# An antibody Fv against a bacterial MoaD family protein

The starting design was an antibody Fv modelled against a bacterial MoaD family protein, with its heavy-chain loops spread over the target's strands and loops and its light chain beside a short helix. All structures and outcomes here were computed, and none was measured.

Target: MLIKYFADVRQLSGCEDQPWTKAAPTLRELLEGLGAQHGAGFRERVFSGQELSPTIIILVNGHHVAHLQGLQTKLGPEDTVAIFPMVAGG

Starting design: VH: EVQLVESGGGLVQPGGSLRLSCAASGFTSSDRLMHWVRQAPGKGLEWVARIDTRDDDTRYADSVKGRFTISADTSKNTAYLQMNSLRAEDTAVYYCARLRWDPENPFAPETYWGQGTLVTVSS VL: DIQMTQSPSSLSASVGDRVTITCRASQDIYLYPPLDLAWYQQKPGKAPKLLIYWASRLQSGVPSRFSGSGSGTDFTLTISSLQPEDFATYYCQQEHSGSLTFGQGTKVEIK

Here is the predicted structure of the unmutated complex.
């Protein structure tokens, strides 16, 4: 699958686009794997405790994961996952 | 080239059944969600159901729960709506709707609608 | 289920008028930002056409006279200068936990 990073998430990942070929049957497992690769700063940006940070937007093939299955959203090798911050204007 | 085509509409008696099809072209397996939306004559739009074709997760409007079943056959790029125990209030044009997404433009999804298929439930 | 109530149900306006259509949700329609609220235009005998998504983002190919705003329970579609091709029915639509709800529609007619 392809991971796309935007804004400050891109700085934490160190890349704009990343192929991911390791096993990631759900979004949780993907994000845990990305956190292990990119380090604690990335993990703390994406997670708030055991849940997704309320300031992070994750789209799977253009769908916000709150409209799928959240962290339990199933993923496949053809999926694209976009990770970016909610841009706080005020 | 990108197209959704509904079929299977027709006249049916109350209590009867119909199966609608939505054939898609120009979509890929990455285009996960497919929706059915209906519109009764002279009335507004009503969402009916959706399926996530990745994992067959389904959601239904309360008005159709227990009577309608959404399914998909990804090998045929086709979604279905099995409608059982039909009622007069199910009379409507049934649209399928789907999002096509370009990962290079993650905030600008494209939506596609079919032209609809008419279901008439009448004695 | 979240109910979406549009106001007005219909209106008559002249070419060049500023038109405002409102949509009220029965409860706040977000658990995770951003809100996923859309506006559609529908002409008789045609499928709906997406105008606004994500409450305020303009769909590609839609004229800039259309704009969306709002948050929480109150959302607005504005047409800044009504054109002849804008006489249609407009629907708001929300998404919550993968379920959709449409407003009842607002018919915009030529005065």
């Amino acid at each position: 699958m392809l991971i796309k990073y935007f804004a400050d998430v891109r700085q934490l990942s160190g890349c704009e686009d990343q192929p991911w070929t390791k096993a990631a049957p759900t979004l949780r497992e993907l994000l845990e794997g990305l956190g292990a690769q990119h380090g604690a700063g990335f993990r703390e940006r994406v997670f708030s405790g055991q849940e997704l940070s309320p300031t992070i937007i994750i789209l799977v093939n253009g769908h916000h994961v709150a409209h799928l299955q959240g962290l339990q959203t199933k993923l496949g090798p053809e999926d694209t996952v976009a990770i970016f911050p909610m841009v706080a204007g005020g | 080239e990108v197209q959704l085509v509904e079929s299977g509409g027709g006249l049916v008696q109350p209590g009867g059944s119909l199966r609608l099809s939505c054939a898609a072209s120009g979509f890929t397996s990455s285009d996960r969600l497919m929706h059915w939306v209906r519109q009764a004559p002279g009335k507004g739009l009503e969402w009916v159901a959706r399926i996530d074709t990745r994992d067959d997760d389904t959601r239904y409007a309360d008005s159709v729960k227990g009577r309608f079943t959404i399914s998909a056959d990804t090998s045929k790029n086709t979604a279905y709506l099995q409608m059982n125990s039909l009622r007069a209030e199910d009379t409507a044009v049934y649209y399928c709707a789907r999002l096509r997404w370009d990962p290079e433009n993650p905030f600008a999804p494209e939506t596609y609608w079919g032209q609809g298929t008419l279901v008439t439930v009448s004695s | 289920d979240i109910q979406m109530t549009q106001s007005p149900s219909s209106l008559s306006a002249s070419v060049g008028d500023r038109v405002t259509i409102t949509c009220r949700a029965s409860q706040d329609i977000y658990l995770y930002p951003p809100l996923d609220l859309a506006w559609y235009q529908q002409k008789p005998g045609k499928a709906p056409k997406l105008l606004i998504y994500w409450a305020s983002r303009l769909q590609s190919g839609v004229p800039s006279r259309f704009s969306g705003s709002g948050s929480g329970t109150d959302f607005t579609l504005t047409i800044s200068s009504l054109q002849p091709e804008d006489f249609a029915t407009y629907y708001c639509q929300q998404e919550h936990s993968g379920s959709l709800t449409f407003g009842q529609g607002t018919k915009v007619e030529i005065k």

Binder residues carry H: (heavy) or L: (light), target residues have no prefix, and numbering is sequential along each chain.

In CDR-H1, H:Leu33 lay against His63 and Leu68, while H:Arg32 joined H:Arg54 of CDR-H2 in pairing with Asp79. H:Arg50, L:Asp36 and L:Glu95 surrounded His67 on the helix, and CDR-H3 reached Phe6, Thr80 and Phe84 on the strands. This design was the first reference, the running best from which each mutant was made and against which it was judged.

## The Asp79 loop and the helix

In the H:S30V, H:R32L, H:L33S mutant, the predicted interaction was greatly weakened. No reliable pose emerged. H:Arg32 had bridged to Asp79 and hydrogen-bonded to the Lys74 backbone, neither of which a leucine side chain can do. Serine probably also covered His63 and Leu68 less well than H:Leu33.

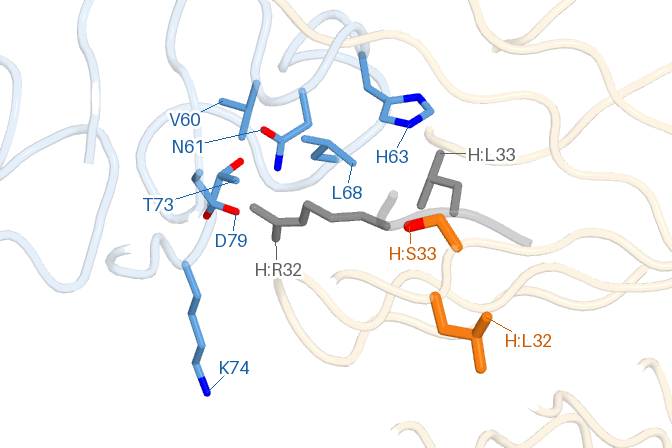
H:R32L and H:L33S overlaid on the reference pose near His63, Leu68 and Asp79, with old side chains gray, new ones orange and target residues blue. These views use one predicted model apiece and draw its polar contacts as dashes; only those that persist from model to model count as bonds in the text.

For H:R50G, H:L99I and L:G98F, the computed verdict was a severely impaired binder. Its placement was uncertain. Glycine removed the side chain that had bonded to the His67 backbone, isoleucine changed the shape facing His63, and phenylalanine added bulk near Ala66 and His67. Any of these could have contributed.

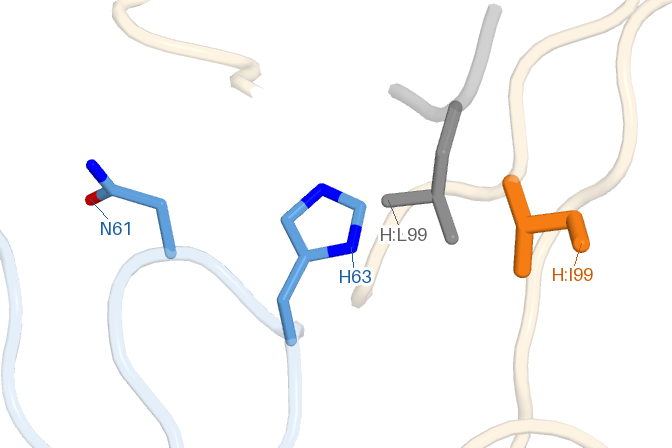
H:L99I beside Asn61 and His63.

With H:S29D, H:D57E and L:Y32L, the Fv was predicted to bind about equally well. H:Glu57 still rested on Gln69 but lacked the aspartate's hydrogen bond, L:Leu32 kept His64 but lost Ala66, and H:Asp29 gave up a faint contact with Glu78. These details appeared dispensable, and the reference was unchanged.

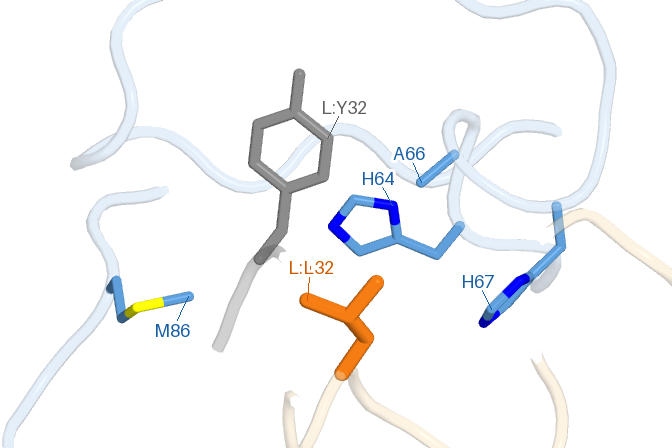
L:Y32L near His64 and Ala66, with the old binder overlaid on the new pose.

Predicted binding after H:R50S and L:P34Y was sharply reduced. The model found no convincing pose. Serine was probably too short to reach the His67 backbone as H:Arg50 had, and although L:Pro34 had no lasting contact, replacing it may have reshaped CDR-L1.

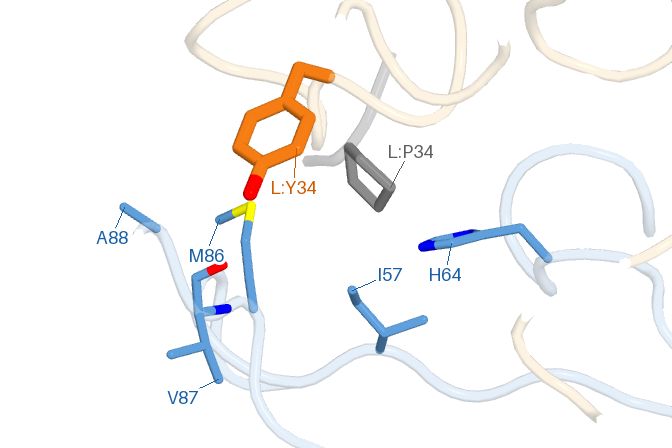
L:P34Y near Ile57, His64 and Met86.

In the H:S29N, H:S30G, H:R32L mutant, the modelled interaction was much weaker. The Fv could not be placed reliably. The arginine facing Lys74 and Asp79 was again gone, and glycine may have loosened the backbone through which H:Ser30 had bonded to Asn61.

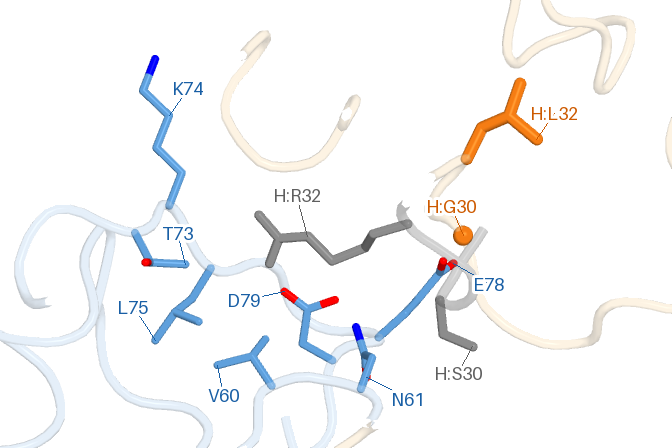
H:R32L and H:S30G overlaid on the reference pose near Asn61, Lys74 and Asp79.

## The strands and the rim of the site

The H:L33N, H:P103H, L:P33R mutant was computed to be a far poorer binder. Its pose was unresolved. Polar asparagine replaced the leucine on His63 and Leu68, and two prolines were lost, one on Thr80 and one grazing Ile57 and His64. Both packing and loop rigidity may have suffered.

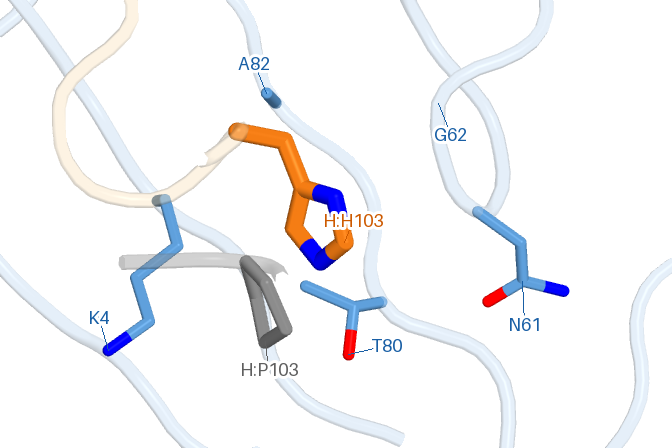
H:P103H near Lys4, Thr80 and Ala82.

With H:R54H, L:H96W and L:G98L, the Fv was expected to bind far worse. No dependable complex formed in the model. Histidine, shorter and mostly neutral, was unlikely to preserve the H:Arg54 salt bridge to Asp79. Both light-chain substitutions enlarged residues that had only brushed His67.

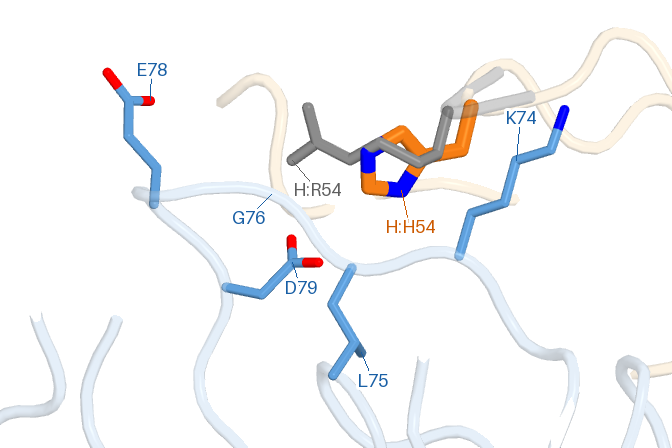
H:R54H near Lys74, Glu78 and Asp79.

Computed binding after H:P109I, H:T111Y and L:P33L fell steeply. The pose was uncertain, and the old contacts did not explain the loss: neither heavy-chain residue had held the target, and L:Pro33 had only skimmed Ile57 and His64. Altered loop shape was one possibility.

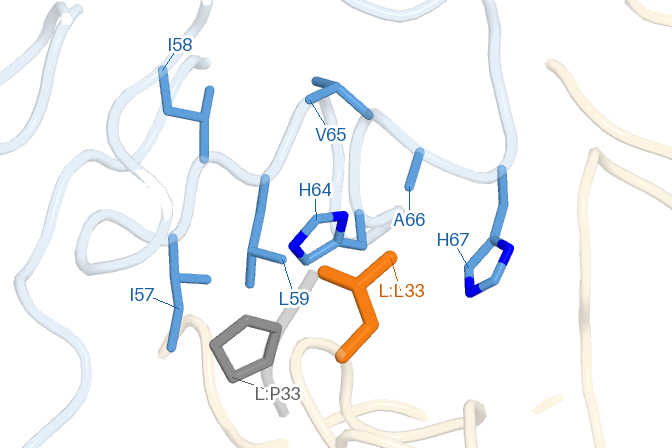
L:P33L overlaid on the reference pose near Ile57, Leu59 and His64.

## Around His63 and His67

In the H:L99E, L:Y30S, L:L31P mutant, the predicted interaction was greatly strengthened. H:Leu99 had simply rested against His63, whereas H:Glu99 kept that contact and added a hydrogen bond, a carboxylate being a natural partner for an imidazole NH. H:Arg32 gave up its Asp79 salt bridge and settled on His63 and Leu68, and H:Pro109 gained Gly62. H:Trp101 lost Ala82, and H:Pro106 lost Phe6.

Neither light-chain position had a steady target contact before or after, so the glutamate was the likeliest cause, though an effect on CDR-L1 shape could not be excluded. All three substitutions were carried into the new reference.

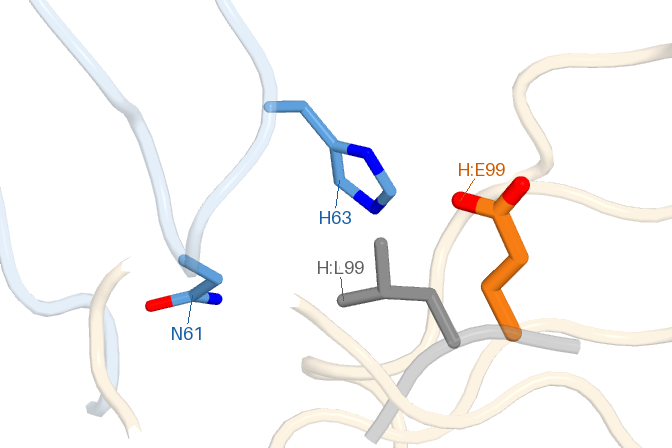
H:L99E beside Asn61 and His63.

For L:S97G and L:G98L, the computed verdict was an impaired binder. In the reference, both positions hydrogen-bonded to His67 through their backbones. Both bonds disappeared, leaving L:Gly97 grazing Ala66 and His67 and L:Leu98 without stable contact. Moving the glycine plausibly changed the turn that presented those backbone groups.

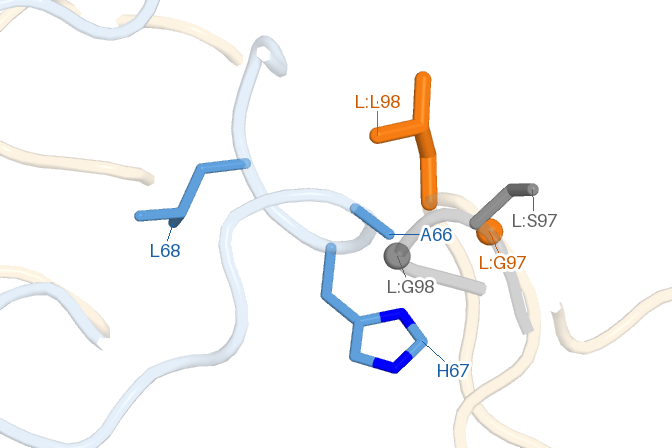
L:S97G and L:G98L beside Ala66, His67 and Leu68.

With H:E99L, H:P109I and L:S97D, the Fv was predicted to bind worse. The restored leucine touched His63 without a hydrogen bond, and H:Ile109 lost the proline's packing on Gly62 and His63. L:Asp97 retained the backbone bond to His67, which pointed toward the heavy-chain substitutions without separating them.

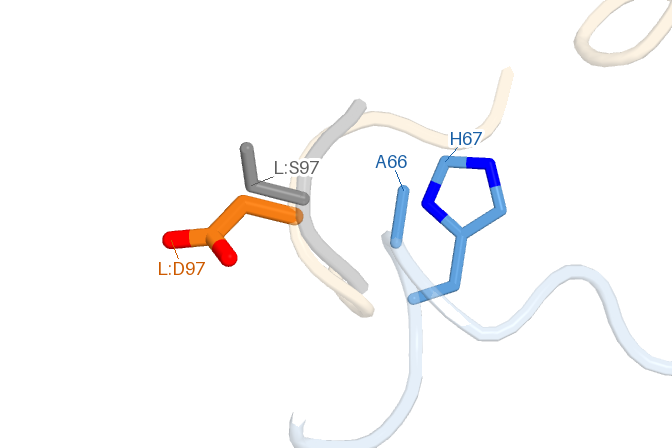
L:S97D beside Ala66 and His67.

Modelled binding after H:P106G and L:E95D was reduced. L:Asp95 stayed against His67 and gained a backbone hydrogen bond to it, but L:Ser97 lost its own. H:Gly106 dropped the proline's faint contacts with Leu59 and Gly62, while H:Phe107 left Phe84, perhaps because CDR-H3 had become more flexible.

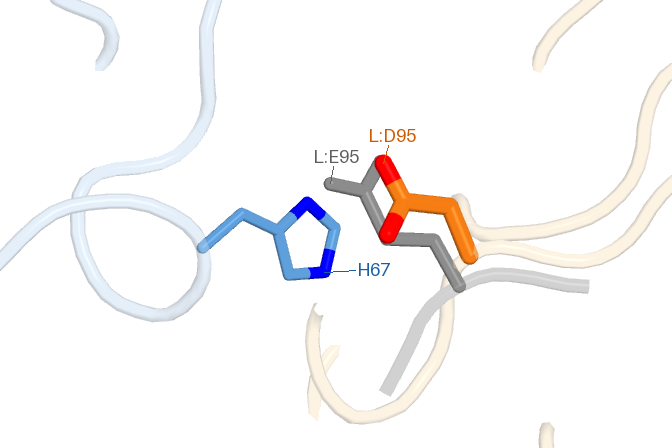
L:E95D beside His67.

## Lys74 and the Leu68 patch

In the H:R54E, H:D55Y, L:Y32N mutant, the predicted interaction was weakened. H:Asp55 had touched only Lys74, whereas tyrosine also covered Gln69, Gln72 and Thr73 and bonded to the Gln72 backbone. However, charge reversal at H:Arg54 removed the Asp79 salt bridge, and H:Arg32 left His63 and Leu68. These losses seemed to outweigh the added surface. The light-chain position had no steady contact either way.

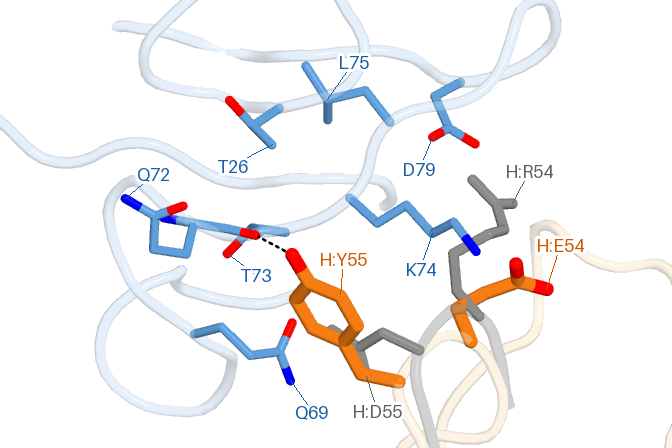
H:D55Y and H:R54E near Gln69, Gln72, Lys74 and Asp79.

The computed verdict on H:L33F with L:L35Q was a much poorer binder. Phenylalanine met His63 and Leu68 as leucine had, but H:Arg32 lost both, returning to Asp79, and H:Pro109 lost His63. The larger ring may have crowded its neighbours. L:Gln35 newly brushed Gly89 and Gly90 and could also have disturbed its own loop.

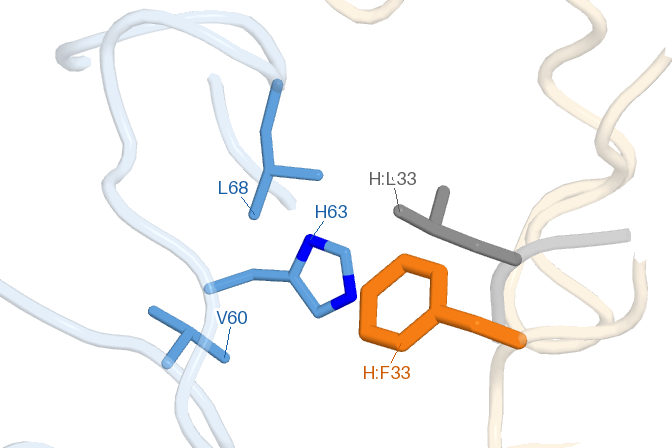
H:L33F beside Val60, His63 and Leu68.

## Where CDR-L3 and CDR-H3 meet the target

With H:P106A, L:E95D and L:G98F, the Fv was expected to bind much worse. No trustworthy pose was obtained. L:Glu95 and L:Gly98 had both engaged His67, where phenylalanine may not have fitted the turn, and CDR-H3 again lost a proline near Leu59 and Gly62.

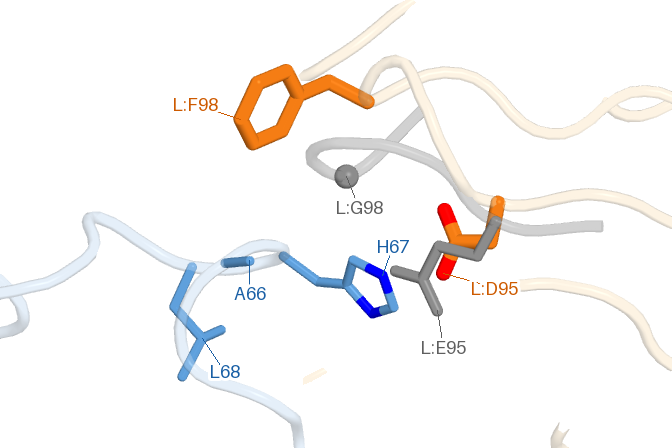
L:G98F and L:E95D beside Ala66, His67 and Leu68.

Predicted binding after H:W101Y and H:D102N improved. Tyrosine kept the tryptophan's contacts with Asn61 and Thr80, and H:Asn102, like the aspartate, made no lasting contact. H:Phe107 gained Leu59, while L:Pro33 lost Met86. The smaller ring or the removed charge may have let CDR-H3 sit better on the strands. Both substitutions entered the reference.

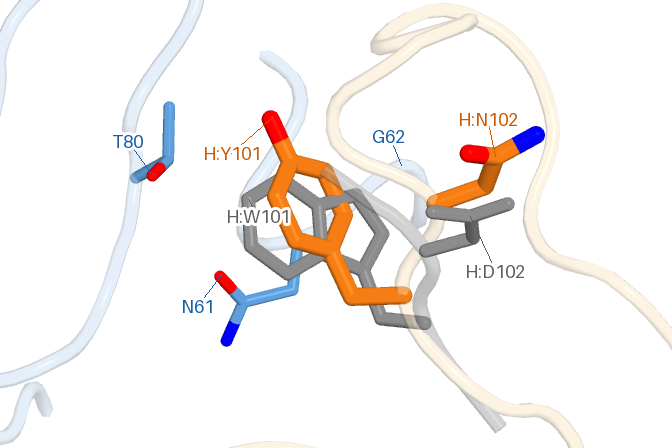
H:W101Y and H:D102N near Asn61, Gly62 and Thr80.

In the H:R50K, H:Y101S, H:P106D mutant, the modelled interaction was greatly weakened. Lysine preserved the bond to the His67 backbone, but H:Ser101 only grazed Asn61 and Gly62 and no longer covered Thr80. H:Asp106 lost the proline's light contacts with the strands, and L:Ser97 lost its His67 bond. Poorer CDR-H3 packing was a plausible cause.

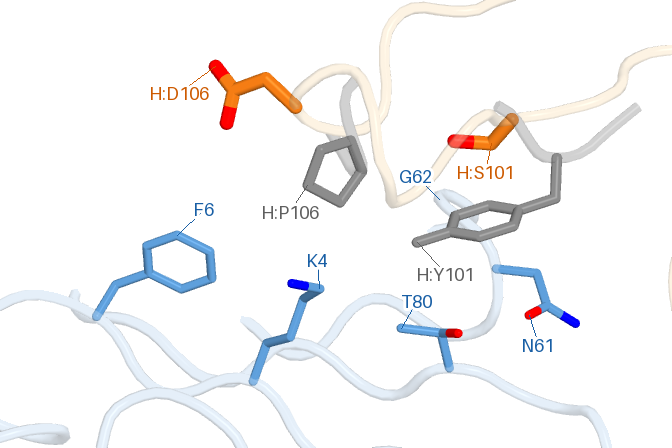
H:Y101S and H:P106D near Lys4, Phe6, Asn61 and Thr80.

## The whole interface

The best design carried H:L99E, H:W101Y, H:D102N, L:Y30S and L:L31P. It had a confidently modelled interface and was predicted to bind far better than the start.

Final design: VH: EVQLVESGGGLVQPGGSLRLSCAASGFTSSDRLMHWVRQAPGKGLEWVARIDTRDDDTRYADSVKGRFTISADTSKNTAYLQMNSLRAEDTAVYYCARERYNPENPFAPETYWGQGTLVTVSS VL: DIQMTQSPSSLSASVGDRVTITCRASQDISPYPPLDLAWYQQKPGKAPKLLIYWASRLQSGVPSRFSGSGSGTDFTLTISSLQPEDFATYYCQQEHSGSLTFGQGTKVEIK

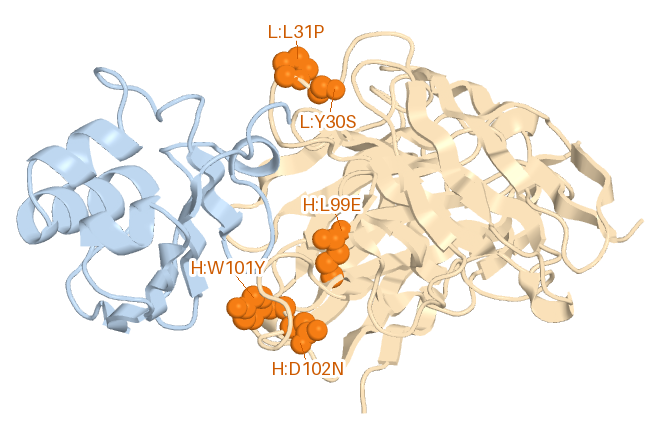
The final complex, with the target pale blue, the binder pale orange and side chains that differ from the start as orange spheres.

The predictions favored a binder that enclosed His63 and His67. His63 suited a hydrogen-bond acceptor, H:Glu99, flanked by packing from H:Arg32, H:Leu33 and H:Pro109. His67 suited a long donor, H:Arg50, at its backbone, together with acidic L:Asp36 and L:Glu95 and the compact L:Ser97–Gly98 turn. Beyond these, the favored design placed positive H:Arg54 at Asp79, aromatic H:Tyr101 on Asn61 and Thr80, and hydrophobic H:Phe107 on Phe6, Leu59 and Phe84.

Because substitutions always came in groups, these preferences remained inferences. The predictions argued against stripping the positive charge from H:Arg32, H:Arg50 or H:Arg54, making H:Leu33 polar or bulkier, enlarging L:Gly98, or replacing the CDR-H3 and CDR-L1 prolines, even those with little target contact.